Side-chain changes in an antibody Fv against TusB

The target is the sulfurtransferase complex subunit TusB from Alteromonas: MLINITQAKLDTRQKTLITAALLHNATTSIVFSGDGAYAHVVEQAFLAECVSKSNAESVLHVHVIKEDATARGVTLSQAVNPLDYQGFAALTSTFNQMVTF

The starting Fv, numbered sequentially along each chain: VH: EVQLVESGGDLVKPGGSLKLSCAASGFTFSDYYMSWVRQTPDKRLEWVATISKGGGSTYYPDSVKGRFTISRDNAKNTLYLQMSSLKSEDSAMYYCARVNMVNGVFFEYWGQGTLVTVSA VL: DIVMTQSPSSLTVTAGEKVTMSCTSSQSFAENKERSLGITWYQQKPGQPPKVLIYWLFLRASGVPDRFTGSGSGTDFTLTISSVQAEDLAVYYCQNYQRRSWTFGGGTKLELK

Predicted starting complex, target first:
Amino acid sequence: MLINITQAKLDTRQKTLITAALLHNATTSIVFSGDGAYAHVVEQAFLAECVSKSNAESVLHVHVIKEDATARGVTLSQAVNPLDYQGFAALTSTFNQMVTF
Amino acid sequence: EVQLVESGGDLVKPGGSLKLSCAASGFTFSDYYMSWVRQTPDKRLEWVATISKGGGSTYYPDSVKGRFTISRDNAKNTLYLQMSSLKSEDSAMYYCARVNMVNGVFFEYWGQGTLVTVSA
Amino acid sequence: DIVMTQSPSSLTVTAGEKVTMSCTSSQSFAENKERSLGITWYQQKPGQPPKVLIYWLFLRASGVPDRFTGSGSGTDFTLTISSVQAEDLAVYYCQNYQRRSWTFGGGTKLELK
């Protein structure tokens, strides 16, 4: 399951959905795109909690669009993988299911 | 700097037992899944065992299940592999590896290995 | 129970040539394409432990030159070196992760002519 975060903040309902995705999917991928580049910093405590729950039965992948972070002056966290636009296109073409916030 | 130092490799006879150790430093050991991966003399790589952060879950391939036990001591930053009923096909370089579980599932850091030889 | 098969077992090339090597899974990931993101490539130079080169199918690990690219889908995955350098002499391994299990390909040895 791919979760594309385009907002600078997440509400409680969106965080609950992300947590449920981690419990019910063998692989969950989060990508921070557009204004979502702010969210990987703003929601750092929530992301750290999600990362701590990644395990052999339910794996979490976390990415930030490098160009979107640069355009917004956001410094990339060490906990996330930067993607360029080509990597983003490859990511979105790989998944059959995407949820956008 | 992440460092993983394996020890305890030796020459043993078939049916024998051996305990390997891996001393970890440069990271918060208890935050990571850890694994043993071996390389046989023909240079093939084989995953041997994986243990969860707190040690509550362990995983093995069928080739070693029931003969090998992975364990950890988070207070000592040490990973262990207890091997028993050793066979000649267990002869290999045994690597300690830190597992990435966030951005892919792979062996991110490897030690230099400890050599196990099972020979009559 | 996924078997990863690498080909060729060895390559001999001239410096500056483009090389490709393949890794084929015994099961197709076409119905669940996100499983292909569990493909990892390792480089092992003589006398050294393996080192991660490509993870997540196509992402280069830190410090890995852009001449290395990973790609693939379904059953077929490739590592490409656009212009081979002397320091690229190594054995290359693919690895797949499926729920609680890591499986390696048999390796491809890269040699210079």
């Amino acid at each position: 399951m791919l979760i594309n975060i385009t907002q600078a903040k997440l509400d409680t309902r969106q965080k609950t959905l992300i947590t449920a995705a981690l419990l019910h999917n063998a692989t969950t991928s989060i990508v921070f795109s557009g204004d979502g580049a702010y969210a990987h910093v703003v929601e750092q405590a929530f992301l750290a909690e999600c990362v701590s729950k990644s395990n052999a039965e339910s794996v979490l992948h976390v990415h930030v669009i490098k160009e979107d972070a640069t355009a917004r002056g956001v410094t990339l966290s060490q906990a996330v993988n930067p993607l360029d636009y080509q990597g983003f296109a490859a990511l979105t073409s790989t998944f059959n299911q995407m949820v956008t916030f | 700097e992440v460092q993983l130092v394996e020890s305890g490799g030796d020459l043993v006879k078939p049916g024998g037992s051996l305990k390997l150790s891996c001393a970890a430093s440069g990271f918060t050991f208890s935050d990571y899944y850890m694994s043993w991966v071996r390389q046989t003399p023909d240079k093939r790589l084989e995953w041997v065992a994986t243990i969860s952060k707190g040690g509550g879950s362990t995983y093995y391939p069928d080739s070693v299940k029931g003969r090998f036990t992975i364990s950890r001591d988070n207070a000592k930053n040490t990973l262990y592999l207890q091997m028993s009923s050793l066979k000649s096909e267990d002869s290999a370089m045994y690597y300690c590896a830190r597992v990435n579980m966030v951005n892919g599932v792979f062996f991110e850091y490897w030690g230099q290995g400890t050599l196990v030889t099972v020979s009559a | 129970d996924i078997v990863m098969t690498q080909s060729p077992s060895s390559l001999t090339v001239t410096a500056g040539e483009k090389v490709t090597m393949s890794c084929t899974s015994s099961q197709s990931f076409a119905e669940n394409k996100e499983r292909s993101l569990g493909i990892t490539w390792y480089q092992q130079k003589p006398g050294q432990p393996p080192k991660v080169l490509i993870y997540w199918l196509f992402l280069r690990a830190s410090g890995v030159p852009d001449r290395f690219t990973g790609s693939g889908s379904g059953t077929d995955f490739t590592l490409t070196i656009s212009s081979v350098q002397a320091e690229d002499l190594a054995v290359y391994y693919c690895q797949n992760y499926q729920r609680r299990s890591w499986t390696f390909g048999g390796g491809t040895k890269l040699e210079l002519k």

All structures and binding effects described here were computed, not measured.

The first variant, heavy N103->P / light E34->M / light R100->Y, was predicted to bind more weakly than the starting design. It had no reliable pose. Originally, heavy N103 in CDR-H3 hydrogen-bonded to target V62 and N81, light E34 rested against target F95, and light R100 formed a salt bridge with target E57. Losing the polar amide or the positive charge could have mattered.

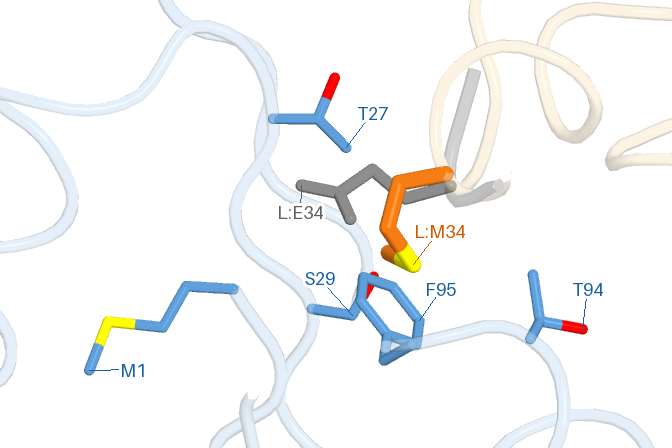
Light E34->M, overlaid on the earlier pose near target T27, T94 and F95, with the old side chain gray, the new one orange and the target blue. Each close-up shows one of several predicted models, with close polar atoms joined by dashes; the text counts only contacts that most of the models share.

With heavy M101->V / light L57->W / light L59->F, the modelled interaction got much stronger, and this became the current lead. Heavy V101 kept methionine's backbone hydrogen bond to target S54 and its packing against N55 and A56. In CDR-L2, light W57 made no lasting contact, while light F59 reached beyond target L83 to H63 and N81. The broader aromatic surface plausibly helped, although no change was tested alone.

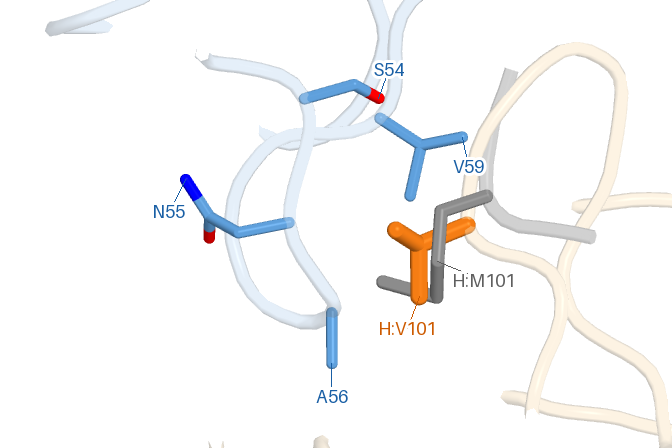
Heavy M101->V beside target S54, N55 and A56.

Heavy Y33->R / heavy Y59->W / light R100->G came out far behind the current lead in the prediction. No dependable pose emerged. Heavy Y33 had packed against target N55 and A56 and hydrogen-bonded to the A56 backbone, while heavy Y59 and light R100 held target E57. Disturbing so much around one target loop probably undermined the fit.

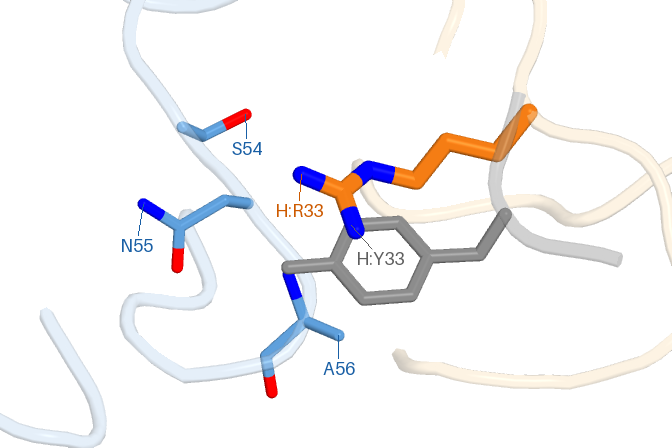
Heavy Y33->R near target S54, N55 and A56.

Predicted binding also fell sharply for heavy K53->T / heavy V102->L / heavy N103->W. Its placement was uncertain. Threonine may be too short to reach the backbone of target S52 and S54 as lysine had. The larger CDR-H3 residues may have crowded target V51, which heavy V102 touched, and the L60 and V62 backbone, where heavy N103 hydrogen-bonded.

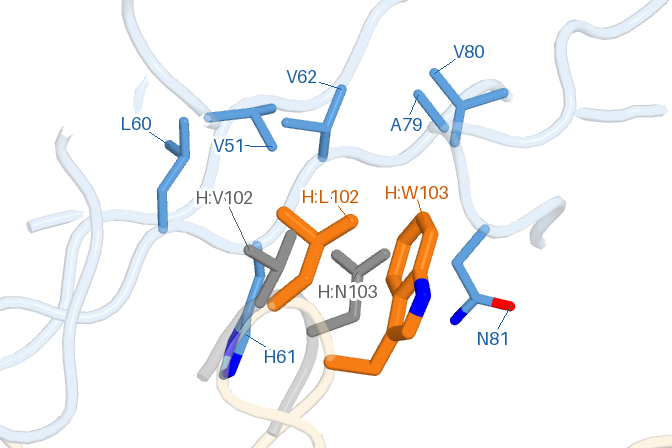
Heavy N103->W / heavy V102->L near target V51, V62 and N81.

On its own, heavy N103->Y was predicted to diminish binding greatly. The model could not settle on a pose. Asparagine's compact amide had bonded to the target V62 backbone while lying against N81, and a phenol ring probably cannot reproduce that geometry.

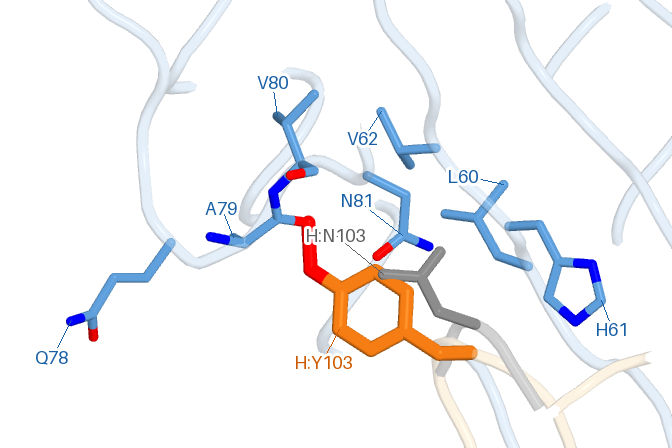
Heavy N103->Y near target L60, V62 and N81.

Heavy V101->P / heavy G104->L made the modelled interaction much weaker. Again the pose was unresolved. Proline restricts the backbone, which at heavy 101 had bonded to target S54. Heavy G104 only grazed target V59 and H61, but glycine may allow a loop shape that leucine cannot.

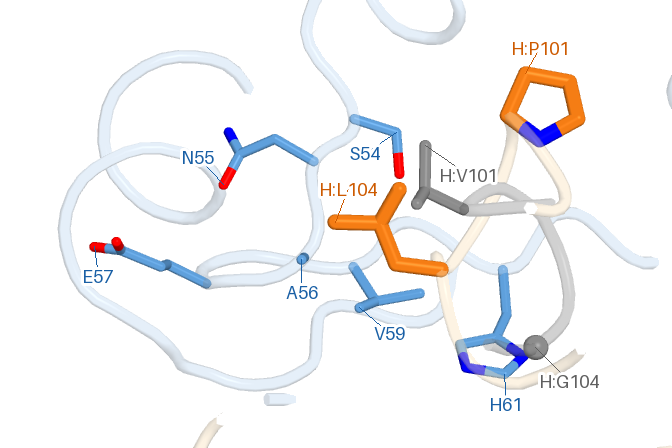
Heavy V101->P / heavy G104->L, overlaid on the earlier pose near target S54, V59 and H61.

The single change heavy Y59->E was predicted to bind far more weakly. It gave no trustworthy pose. This CDR-H2 tyrosine had hydrogen-bonded to target E57, so glutamate likely replaced a hydrogen-bond donor with a repelling negative charge.

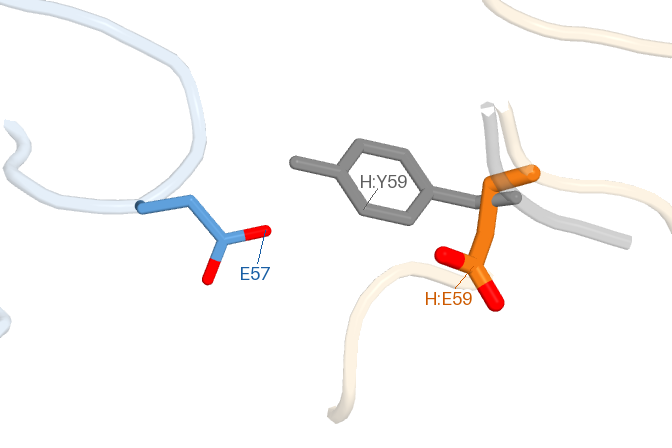
Heavy Y59->E beside target E57.

For heavy Y59->H / heavy G104->I, the prediction came out far behind as well. With no reliable pose, the cause is uncertain. Histidine avoids the negative charge but may fall short of target E57, and branched isoleucine could strain CDR-H3 near target V59 and H61.

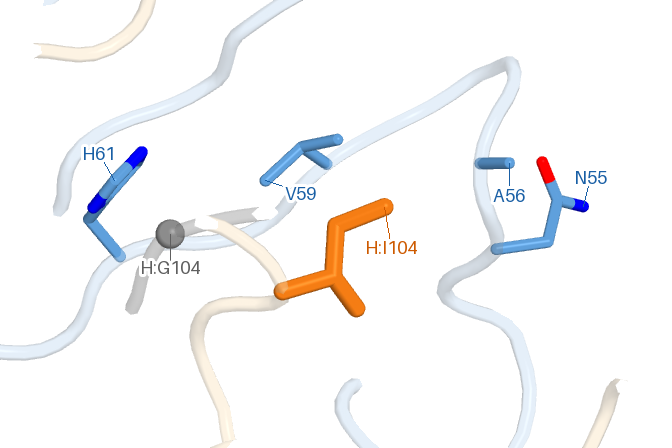
Heavy G104->I near target V59 and H61.

Heavy K53->R / light F58->L was predicted to boost binding and took over as the current lead. Arginine kept lysine's hydrogen bond to the target S54 backbone but not to S52. Light 58 lost its packing against target L83, light E34 gained contact with target T27, and light K33 let go of target S93 and T94. These contacts do not readily explain the gain.

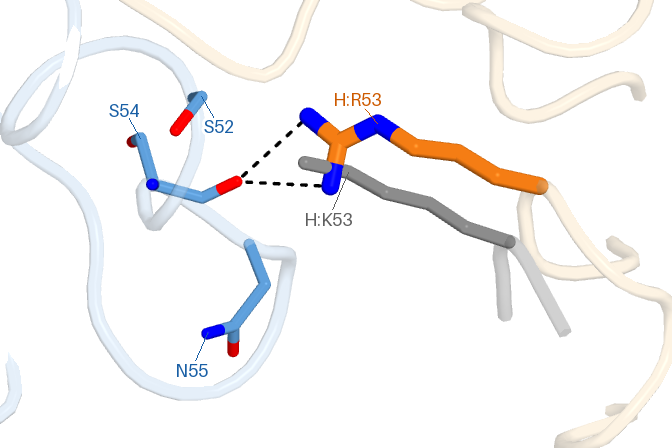
Heavy K53->R beside target S52, S54 and N55.

The reversion light L58->F left predicted binding essentially unchanged, so leucine stayed. Phenylalanine regained target L83, while light E34 lost target T27. This suggests that heavy R53 supplied the preceding gain, perhaps because its guanidinium suits exposed backbone carbonyls.

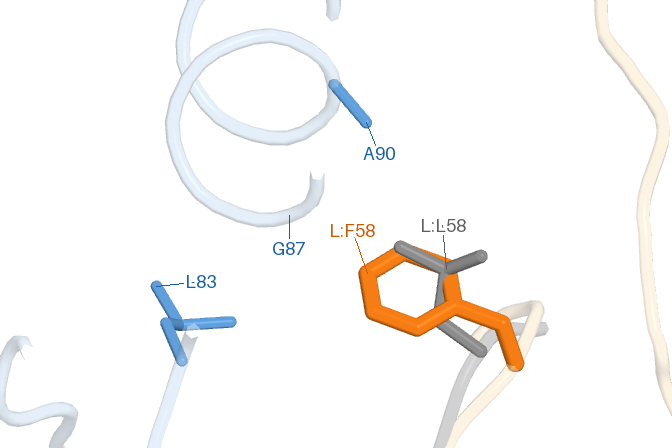
Light L58->F near target L83 and A90.

With heavy N103->Q, the modelled interaction became far weaker. In the current lead, asparagine hydrogen-bonded to the backbone of target L60, V62 and A79. Glutamine lost all of these, contacting only target N81, and heavy V101 lost its bond to target S54. The amide was conserved, so one extra methylene apparently spoiled the fit.

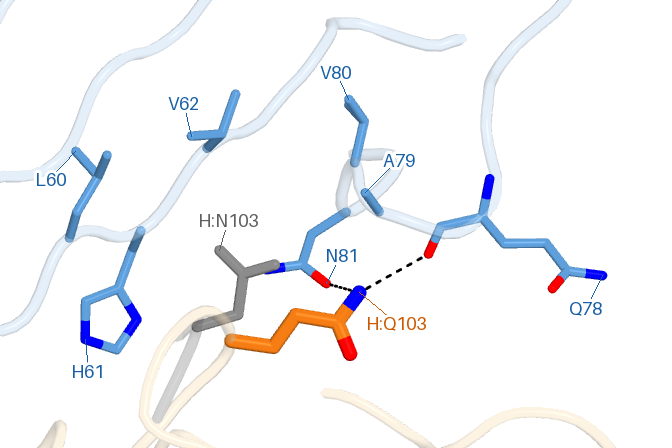
Heavy N103->Q among target L60, V62, A79 and N81.

Heavy Y33->W / heavy N103->Q likewise fell far behind in the prediction. It lacked a credible pose. Tryptophan removed the tyrosine hydroxyl available to the target A56 backbone, but glutamine had already been costly alone, so tryptophan's own effect remains unknown.

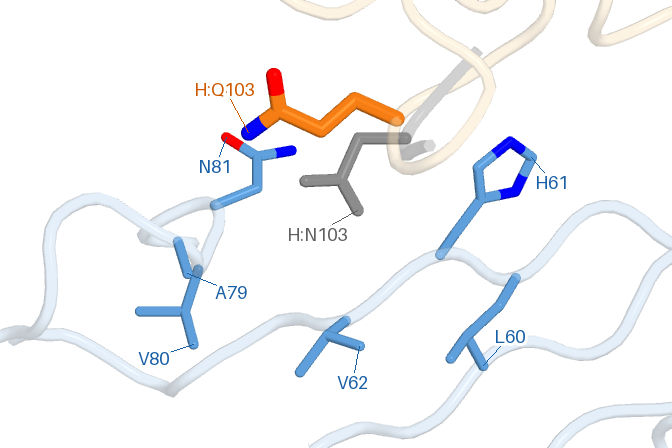
Heavy N103->Q near target V62, A79 and N81.

The combination heavy G55->S / heavy V101->F / heavy N103->I was predicted to bind much more weakly. Heavy 55 made no steady contact before or after. Heavy F101 traded its backbone bond to target S54 for one to L60 and added packing against A56 and V59. Heavy I103 still touched target N81 but made no hydrogen bonds, and heavy Y33 lost its bond to target A56. Extra packing apparently could not replace the polar network.

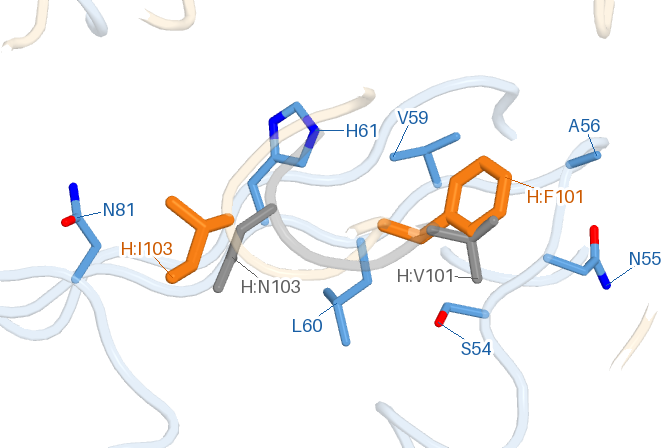
Heavy V101->F / heavy N103->I near target S54, V59, L60 and N81.

A large drop in predicted binding followed heavy V101->L / heavy N103->F / light E34->L. The pose could not be established. Heavy V101 had contacted target S54 and N55, and light E34 target T27 and F95, but losing the asparagine amide is the likeliest cause, given the other results at heavy 103.

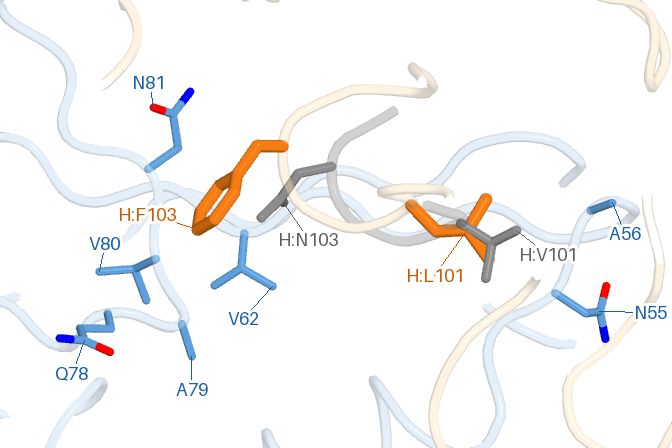
Heavy N103->F / heavy V101->L near target N55, V62 and N81.

Light G38->Y was predicted to bind much more tightly and became the current lead. This CDR-L1 glycine had made no steady contact. Tyrosine hydrogen-bonded to target T27 and H61 and packed against V59 and H61, apparently filling unused space over the target's strands with a ring and a well-placed hydroxyl. Light K33 also regained target T94, and light W57 now touched target L91.

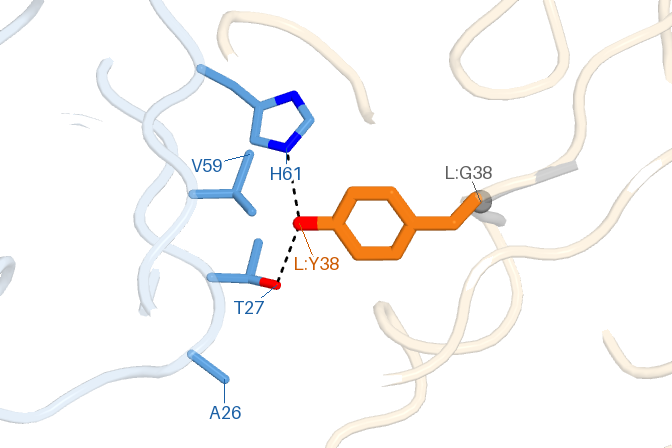
Light G38->Y beside target T27, V59 and H61.

Light L37->M / light Y55->I / light L58->V made no appreciable difference in the prediction and was not kept. Light 37 loosened its contact with target T94, framework position light 55 gave up its hydrogen bond and most of its packing with target N81, and light 58 remained out of contact. Light W56 gained packing against target L91 and F95, which may have compensated.

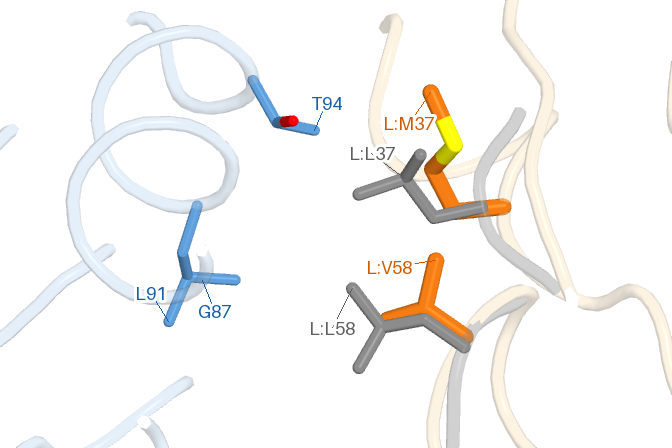
Light L37->M / light L58->V near target L91 and T94.

Heavy N103->R / light W57->R greatly weakened the modelled interaction. Heavy R103 bonded to target H61, Q78 and N81 instead of L60, V62 and A79. Light R57 exchanged packing against target L91 for a hydrogen bond to T94, and light Y38 lost its hold on target H61. The new hydrogen bonds seemingly did not make up for those displaced.

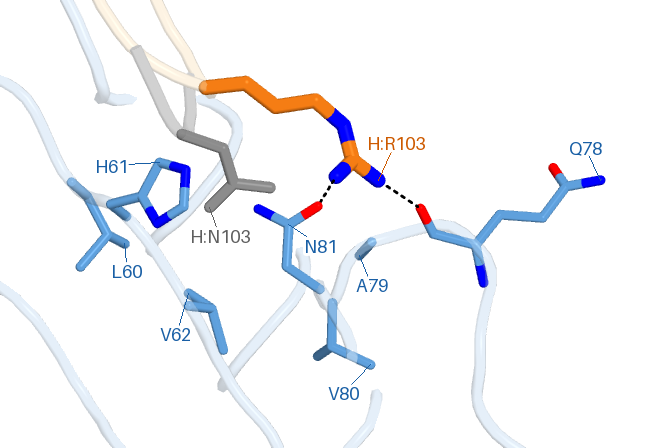
Heavy N103->R among target H61, Q78 and N81.

The best design overall carried heavy K53->R / heavy M101->V / light G38->Y / light L57->W / light F58->L / light L59->F. It had a confidently modelled interface and was predicted to bind far more tightly than the start.

Its sequence: VH: EVQLVESGGDLVKPGGSLKLSCAASGFTFSDYYMSWVRQTPDKRLEWVATISRGGGSTYYPDSVKGRFTISRDNAKNTLYLQMSSLKSEDSAMYYCARVNVVNGVFFEYWGQGTLVTVSA VL: DIVMTQSPSSLTVTAGEKVTMSCTSSQSFAENKERSLYITWYQQKPGQPPKVLIYWWLFRASGVPDRFTGSGSGTDFTLTISSVQAEDLAVYYCQNYQRRSWTFGGGTKLELK

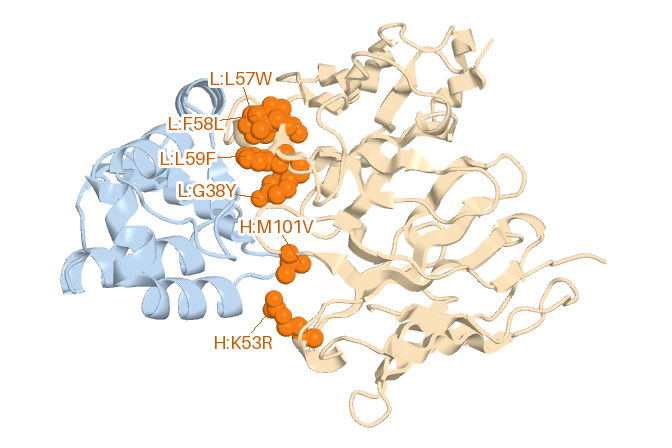
The final complex, with the target pale blue, the binder pale orange and the changed side chains as orange spheres.

For this target, the predictions favor a short amide at heavy 103, where asparagine bonds to the backbone around target V62 and A79. Every variant replacing it did worse, even with glutamine. Along the target loop from S54 to E57, they favor arginine at heavy 53, tyrosine at heavy 59 and avoiding an acid opposite E57. Heavy Y33, heavy G104 and light R100 also look worth keeping, and valine served well at heavy 101, though these were only changed in combinations.

On the light chain, the predictions favor tyrosine at 38, against target T27, V59 and H61, and probably aromatics at 57 and 59, covering target L91 and the H63, N81 and L83 patch. Light 37, 55 and 58 appear more tolerant. Added bulk looks most useful where the light chain leaves target surface uncovered, and is best avoided at heavy 103 and 104.